The target is a bacterial toxin, possibly just one domain of it, with this sequence: MKEVRDFDFSVDKNKKLLADRGVGFEQVIRELKANKELDIVEHPNKDKYPDQKVFVIEIEKYVYAVPFIQKGDCCFLKTIFPSRKLTKKYLY

The starting design was a 93-residue minibinder: EDIDVTVYMDIDDDDAIVLFEVTYPDENGDGEKTVLFFFLVDPKELKEALKNNGDGFDFDEVFEVYAPSSKEPRKLYKKIKKKVFKLLKKKLQ

Folding the sequences together gives this model.
């Protein structure tokens, strides 16, 4: 186990993501708890935005950008963006 | 020099999340570099800025995702700012 990480999200947002995009935060969290994220992107201005980051995640052979806010050991997931460019970069 | 930009936007009552994927030729080789910019912004300010094609509004922050850093992200953003706001305005409609 590398680091202790808890995850949270808006239930209403999760329902919308599942309905609109077929992917929800539970799938993302499953990958994150298994330490399978492809990358974690930090904000370049850490002095102003030290808690804003992006998980890069593969789900079912497609890659997603998952913006989140880190509050201590908790990562609050904001949304899930499917990305053709990230899919090409990481998988092809 | 081709710069390819894809934008994503997700606006709810409390937050607007904007993400740009920018792909451009890698100066050190034949490959391409992709940079990811992520912003959490005020929905009301973003909507007003989009009506004015970004006049008087600028995204405060830039990220670089997965490229070894070799250039300043703010210089890249300045080159694409006009295109970014045009693409975001289209997505809002």
């Amino acid at each position: 186990m590398k680091e202790v990480r808890d995850f949270d999200f808006s239930v209403d947002k999760n329902k919308k993501l599942l309905a609109d995009r077929g992917v929800g935060f539970e799938q993302v969290i499953r990958e994150l708890k298994a330490n399978k994220e492809l990358d974690i992107v930090e904000h370049p201005n850490k002095d102003k935005y030290p808690d804003q980051k992006v998980f890069v995640i593969e789900i079912e052979k497609y890659v997603y950008a998952v913006p989140f806010i880190q509050k201590g050991d908790c990562c609050f997931l904001k949304t899930i963006f499917p990305s053709r460019k990230l899919t090409k970069k990481y998988l092809y | 020099e081709d710069i390819d930009v894809t934008v994503y936007m997700d606006i709810d009552d409390d937050d607007a999340i904007v993400l740009f994927e920018v792909t451009y030729p890698d100066e050190n080789g034949d490959g391409e570099k992709t940079v990811l910019f992520f912003f959490l912004v005020d929905p009301k300010e973003l909507k007003e800025a989009l009506k004015n094609n970004g006049d008087g509004f600028d995204f405060d922050e830039v990220f670089e995702v997965y490229a070894p850093s070799s250039k300043e992200p703010r210089k890249l953003y300045k080159k694409i700012k006009k295109k970014v706001f045009k693409l975001l305005k289209k997505k809002l409609q």

The site on the toxin combined a nonpolar patch around Val54, Pro67 and Phe81 with basic residues, including Lys13, Lys78 and Lys85. The binder faced it with three strands, laying Tyr8, Ile17, Leu19 and Phe38 against the patch and pairing Asp10, Asp15 and Asp4 with those lysines. All the complexes here were modeled, so the structures and binding outcomes are predictions rather than measurements.

## Variant 1: Val5→Tyr/Val62→Met

Binder Val5, in the first strand, only grazed toxin Lys85, and Val62, in the second helix, had no lasting contact with the toxin. The variant scored below the starting design and was dropped. It could not be placed reliably on the target, so there were no contacts to explain the result.

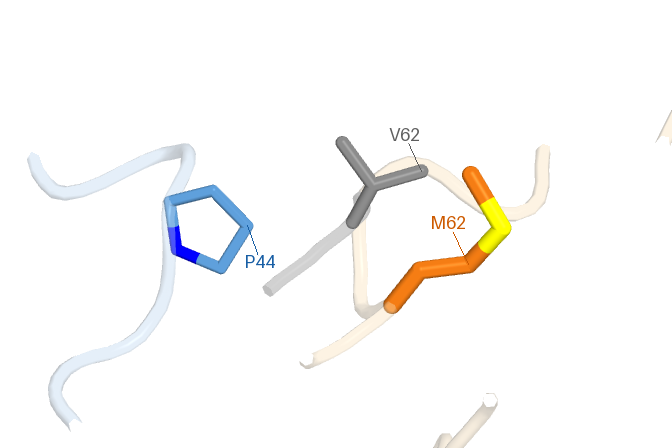
Val62→Met near toxin Pro44, with the old side chain in gray, the new one in orange and the target residue in blue. These views use one predicted model apiece and draw its polar contacts as dashes; a bond that most other predictions lack is treated as absent in the text.

## Variant 2: Thr6→Asp/Leu36→Phe

Thr6, in the binder's first strand, hydrogen-bonded to toxin Lys85, while third-strand Leu36 just reached toxin Val54 and Ala65. This pair scored far above the starting design and became the current lead.

Asp6 formed a salt bridge with Lys85, and Phe36 settled against toxin Val54, Ala65 and Leu86. Binder Asp12 also paired with toxin Lys16, and binder Ile17 and Leu19 reached toxin Pro67. Better charge matching and fuller packing may both have helped, but neither mutation was tested alone.

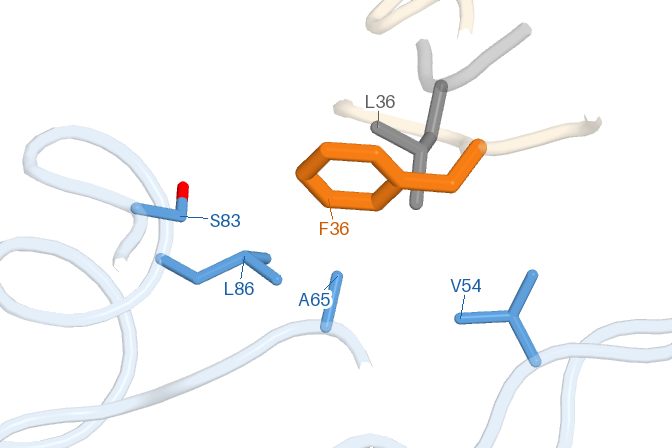
Leu36→Phe with toxin Val54, Ala65, Ser83 and Leu86.

## Variant 3: Ile17→His

From the binder's second strand, Ile17 rested on toxin Pro67, Thr79 and Phe81. Histidine was predicted to be strongly deleterious. It touched toxin Lys78, Thr79 and Phe81 but missed Pro67, which binder Leu19 also lost. A flat, polar ring probably fitted this edge of the nonpolar patch less well than a branched hydrocarbon.

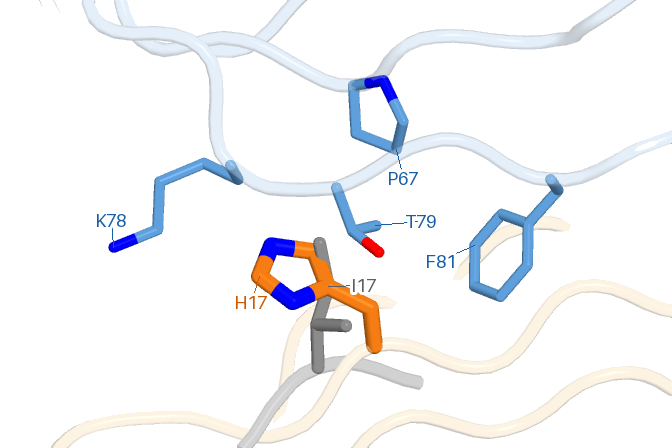
Ile17→His with toxin Pro67, Lys78, Thr79 and Phe81.

## Variant 4: Ile80→Ala

Binder Ile80 sat in the third helix, with no persistent target contact. Alanine scored far below the current lead. It did not engage the toxin either, yet binder Phe36 lost toxin Val54 and binder Phe37 lost toxin His43. Shortening the side chain may have weakened the internal packing that supported the binding strands.

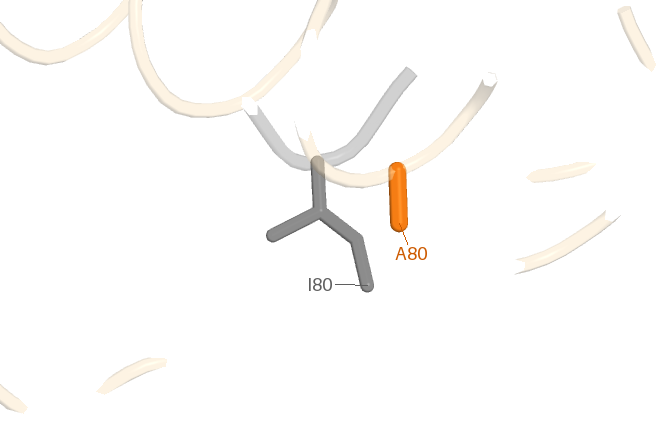
Ile80→Ala, with the old binder overlaid on the new pose and no toxin residue close enough to draw.

## Variant 5: Phe39→Ile

Phe39, in the binder's third strand, lay against toxin Tyr49. The mutation was predicted to be beneficial and was carried forward. Ile39 had no consistent target contact, and binder Ile17 and Phe38 let go of toxin Phe81 and Lys53, respectively. These losses did not explain the gain, though isoleucine's preference for β-strands might have contributed.

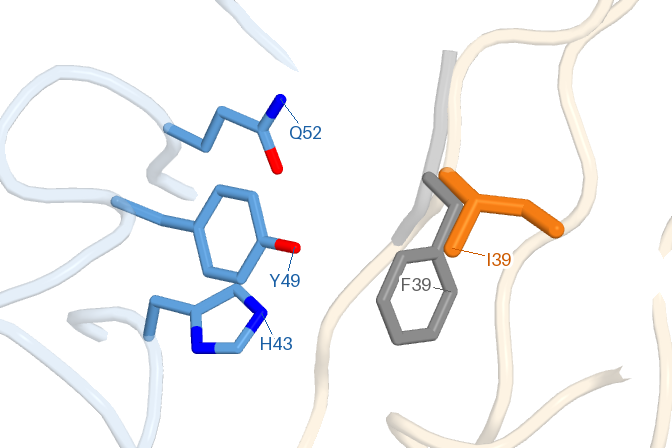
Phe39→Ile near toxin His43, Tyr49 and Gln52.

## Variant 6: Asp15→Tyr/Glu21→Phe

Asp15, in a binder loop, formed a salt bridge with toxin Lys78. Glu21, in the second strand, hydrogen-bonded to toxin Ser83 and leaned on Lys85. Together the mutations scored far below the current lead.

Tyr15 still touched Lys78, and Phe21 met toxin Lys85 and Leu86, but the salt bridge and hydrogen bond were gone. Aromatic packing was apparently a poor substitute for acids on this basic surface, although each mutation's share was unknown.

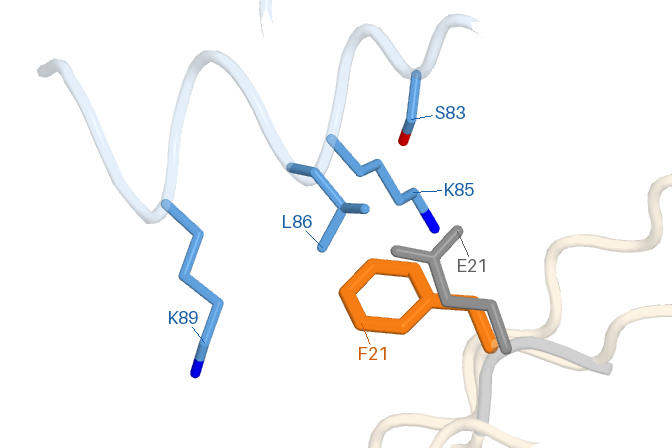
Glu21→Phe with toxin Ser83, Lys85, Leu86 and Lys89.

## Variant 7: Asp10→Tyr/Leu19→Phe

First-strand Asp10 formed salt bridges with toxin Lys13 and Arg21, hydrogen-bonded to Thr79 and touched Phe81. Binder Leu19, in the second strand, covered toxin Pro67 and Phe81. The combination was predicted to be highly deleterious.

The binder shifted, leaving Tyr10 with only toxin Phe81 and putting Phe19 against toxin Ala65. Losing the polar network, crowding the patch, or both could have been responsible.

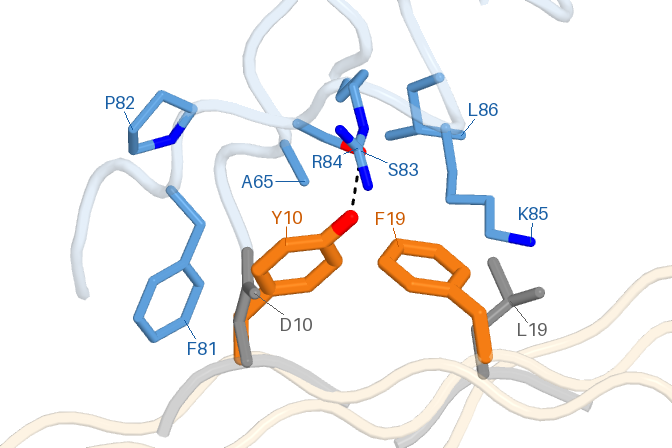
Asp10→Tyr/Leu19→Phe near toxin Ala65 and Phe81 through Leu86, with the old binder overlaid on the new pose.

## Variant 8: Pro73→Gln

Pro73 belonged to the binder's third helix and made no regular contact with the toxin. With glutamine there, the design scored far below the current lead. Gln73 also stayed off the target, and the contacts offered no explanation. Proline's restricted backbone may have helped to position the helix.

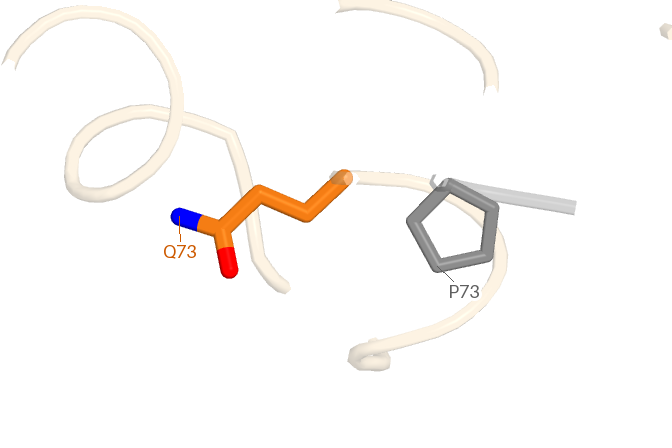
Pro73→Gln, with the old binder superimposed on the new pose and no toxin residue in range.

## Variant 9: Glu61→Tyr

Glu61, in the binder's second helix, lay against toxin Tyr49 and hydrogen-bonded to it. Tyrosine was predicted to be deleterious. Its ring touched both toxin His43 and Tyr49, but the hydrogen bond disappeared, suggesting that the polar interaction was worth more than the added packing.

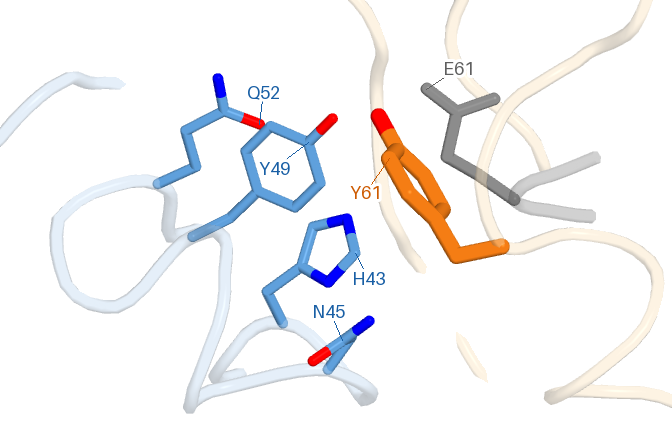
Glu61→Tyr with toxin His43, Asn45, Tyr49 and Gln52.

## Variant 10: Phe38→Leu

The ring of third-strand Phe38 spanned toxin Gln52, Val54, Pro67 and Ile69. Leucine scored far below the current lead. It retained only Pro67, the binder moved, and the salt bridge from binder Asp12 to toxin Lys16 was among the contacts lost. Hydrophobicity alone seemed insufficient, probably because covering this surface took a broad ring.

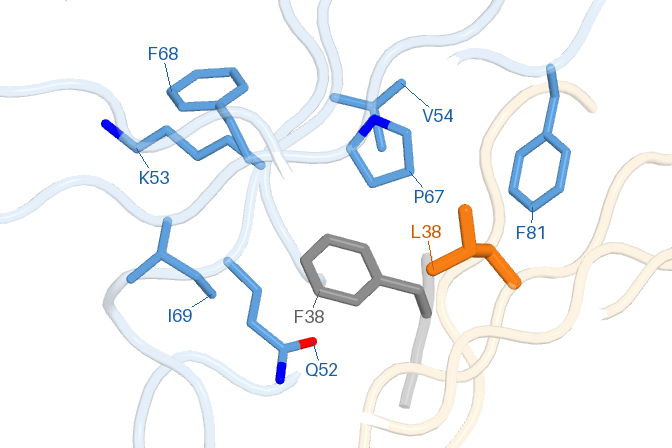
Phe38→Leu with toxin residues including Gln52, Val54, Pro67 and Ile69.

## Variant 11: Leu19→Ile

Binder Leu19 sat on toxin Pro67 and Phe81. Its isomer was predicted to be strongly deleterious. Ile19 kept both partners, but binder Asp12 lost its salt bridges to toxin Lys13 and Lys16, and binder Val35 left toxin Pro44. Branching closer to the backbone may have subtly altered how the sheet sat, with consequences at its edges.

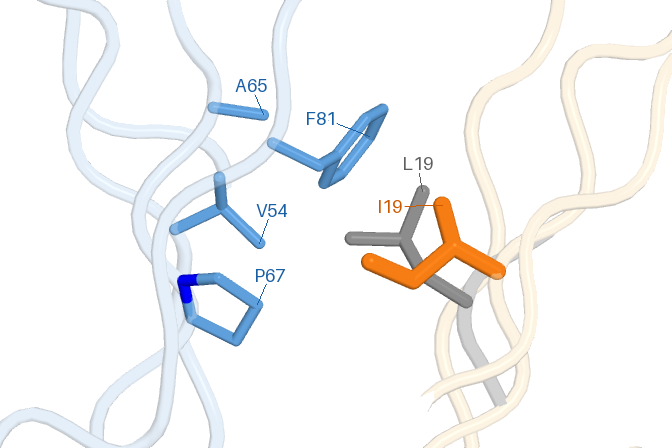
Leu19→Ile with toxin Val54, Ala65, Pro67 and Phe81.

## Variant 12: Arg74→Lys

Arg74, in the binder's third helix, had no stable partner on the toxin. The swap was predicted to be about neutral and was not kept. Lys74 had no such partner either, and preserving a positive charge outside the interface presumably changed little.

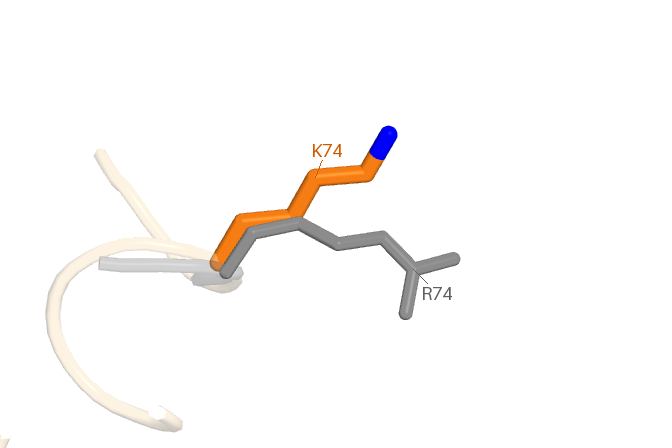
Arg74→Lys, with no toxin residue near enough to show.

## Variant 13: Tyr8→Asp

Tyr8, in the binder's first strand, pressed against toxin Phe81. The aspartate variant scored far below the current lead. Asp8 still touched Phe81, but the pose changed and binder Ile17 came away from toxin Pro67 and Thr79. Despite the nearby lysines, a small acid was probably ill suited to facing an aromatic ring.

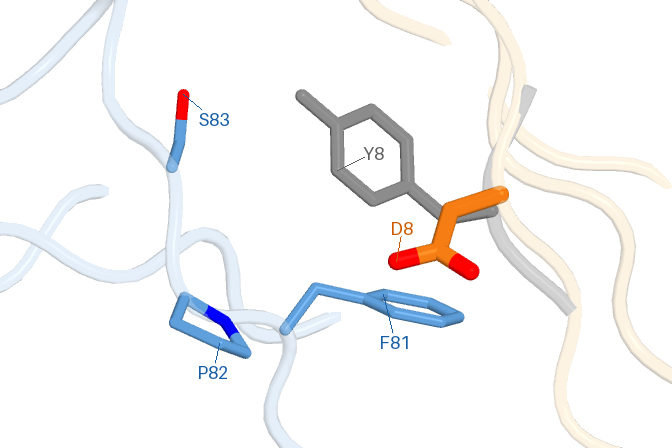
Tyr8→Asp with toxin Phe81, Pro82 and Ser83.

## Variant 14: Met9→Tyr

Met9, next along the same strand, only brushed toxin Phe81. Tyrosine was predicted to be highly deleterious. Its own contact remained marginal, while binder Asp12 lost its salt bridges to toxin Lys13 and Lys16, and binder Thr23 lost a hydrogen bond to toxin Lys85. Because side chains alternate sides along a strand, the rigid ring may have crowded the binder's interior.

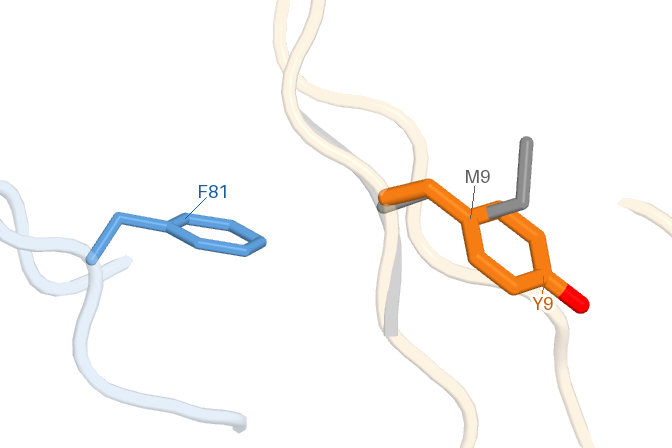
Met9→Tyr near toxin Phe81.

## Variant 15: Tyr8→Glu

This mutation again replaced the binder ring that lay against toxin Phe81. It scored below the current lead. Glu8 maintained that contact, but binder Phe36 lost toxin Val54 and binder Asp10 no longer packed against toxin Lys13. Glutamate's extra methylene may explain why it cost less than aspartate, though neither acid matched tyrosine.

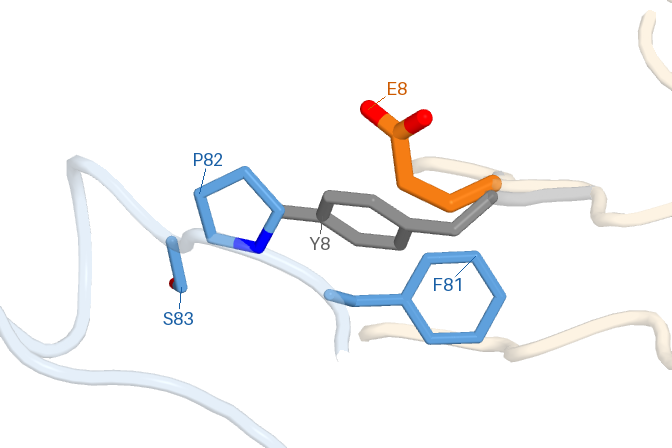
Tyr8→Glu with toxin Phe81, Pro82 and Ser83.

## Variant 16: Phe36→His

In the current lead, third-strand Phe36 contacted toxin Val41, Val54 and Leu86. Histidine scored above it and was adopted. His36 kept Val54 and Leu86 while giving up Val41, so contacts alone did not account for the improvement. A smaller, more polar ring may have preserved the useful packing while better tolerating partial exposure to water.

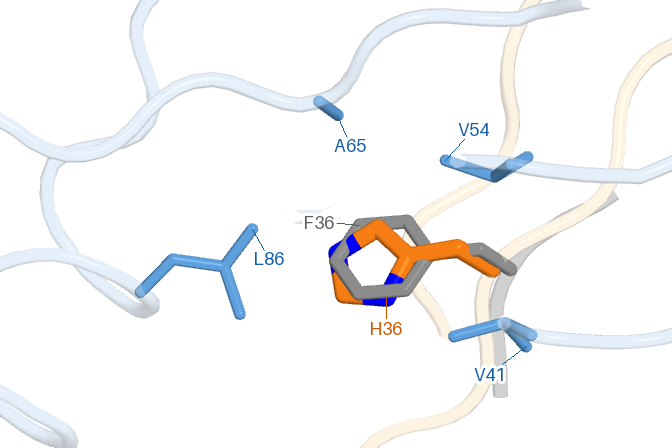
Phe36→His with toxin Val41, Val54, Ala65 and Leu86.

## Variant 17: Val62→Ile

Binder Val62, in the second helix, had no sustained target contact. Isoleucine, just one carbon larger, was predicted to be strongly deleterious. It stayed clear of the toxin too, but binder Ile17 and Val35 lost toxin Pro67 and Pro44, respectively. Space within the binder may have been too tight for extra bulk.

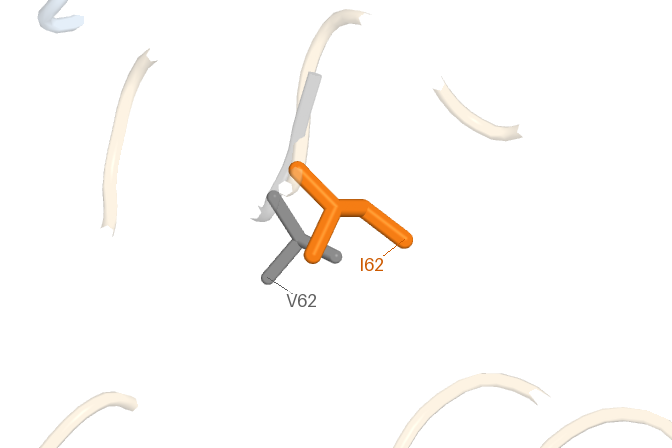
Val62→Ile, with no toxin residue close enough to appear.

## Variant 18: Ile17→Tyr/Val35→Met

Second-strand Ile17 touched toxin Pro67, Lys78 and Thr79, and third-strand Val35 rested on toxin Pro44. The double mutant scored far below the current lead and was discarded. No dependable binding arrangement emerged. The larger side chains might have obstructed the fit, but their effects could not be separated.

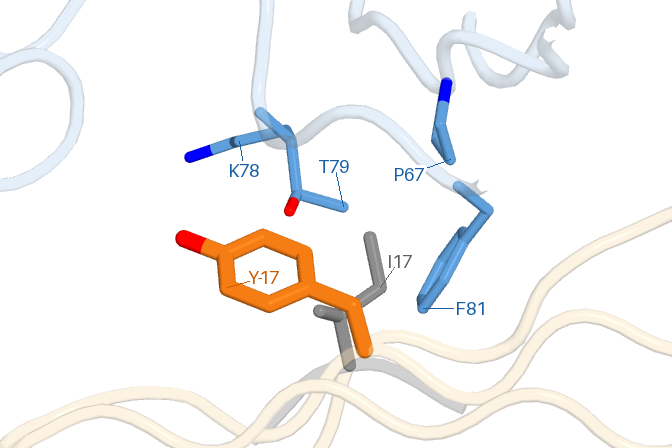
Ile17→Tyr with toxin Pro67, Lys78, Thr79 and Phe81.

## The best design and what the target favored

Variant 16 was the overall best, carrying Thr6→Asp/Leu36→His/Phe39→Ile. It scored far above the starting design, and its interface was modeled with confidence.

Its sequence was: EDIDVDVYMDIDDDDAIVLFEVTYPDENGDGEKTVHFFILVDPKELKEALKNNGDGFDFDEVFEVYAPSSKEPRKLYKKIKKKVFKLLKKKLQ

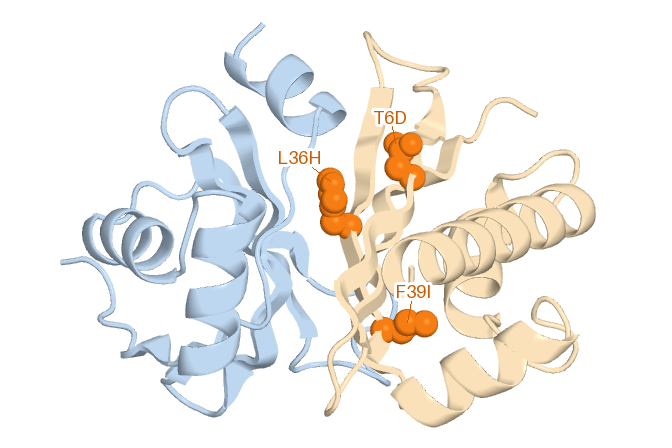
The final complex, with the toxin in pale blue, the binder in pale orange and side chains that differ from the start as orange spheres.

The predictions favored a closely fitted nonpolar center. On the binder, that meant aromatic Tyr8 against toxin Phe81, broad Phe38 across toxin Gln52, Val54 and Pro67, and aliphatic Ile17 and Leu19 around toxin Pro67. Histidine was preferred at binder position 36, beside toxin Val54 and Leu86, and isoleucine at binder position 39.

Around that center, they favored acids facing the toxin's basic residues: binder Asp4 and Asp6 at toxin Lys85, Asp10 at Lys13 and Arg21, Asp12 at Lys13 and Lys16, and Asp15 at Lys78. Binder Glu21 and Glu61 added hydrogen bonds to toxin Ser83 and Tyr49, respectively.

The predictions disfavored variants that traded interface acids for aromatics, put an acid at binder position 8, or reshaped positions 17, 19 and 38. They also argued for keeping binder Met9, Val62, Pro73 and Ile80, which had little or no contact with the toxin but may have held the binding surface in shape.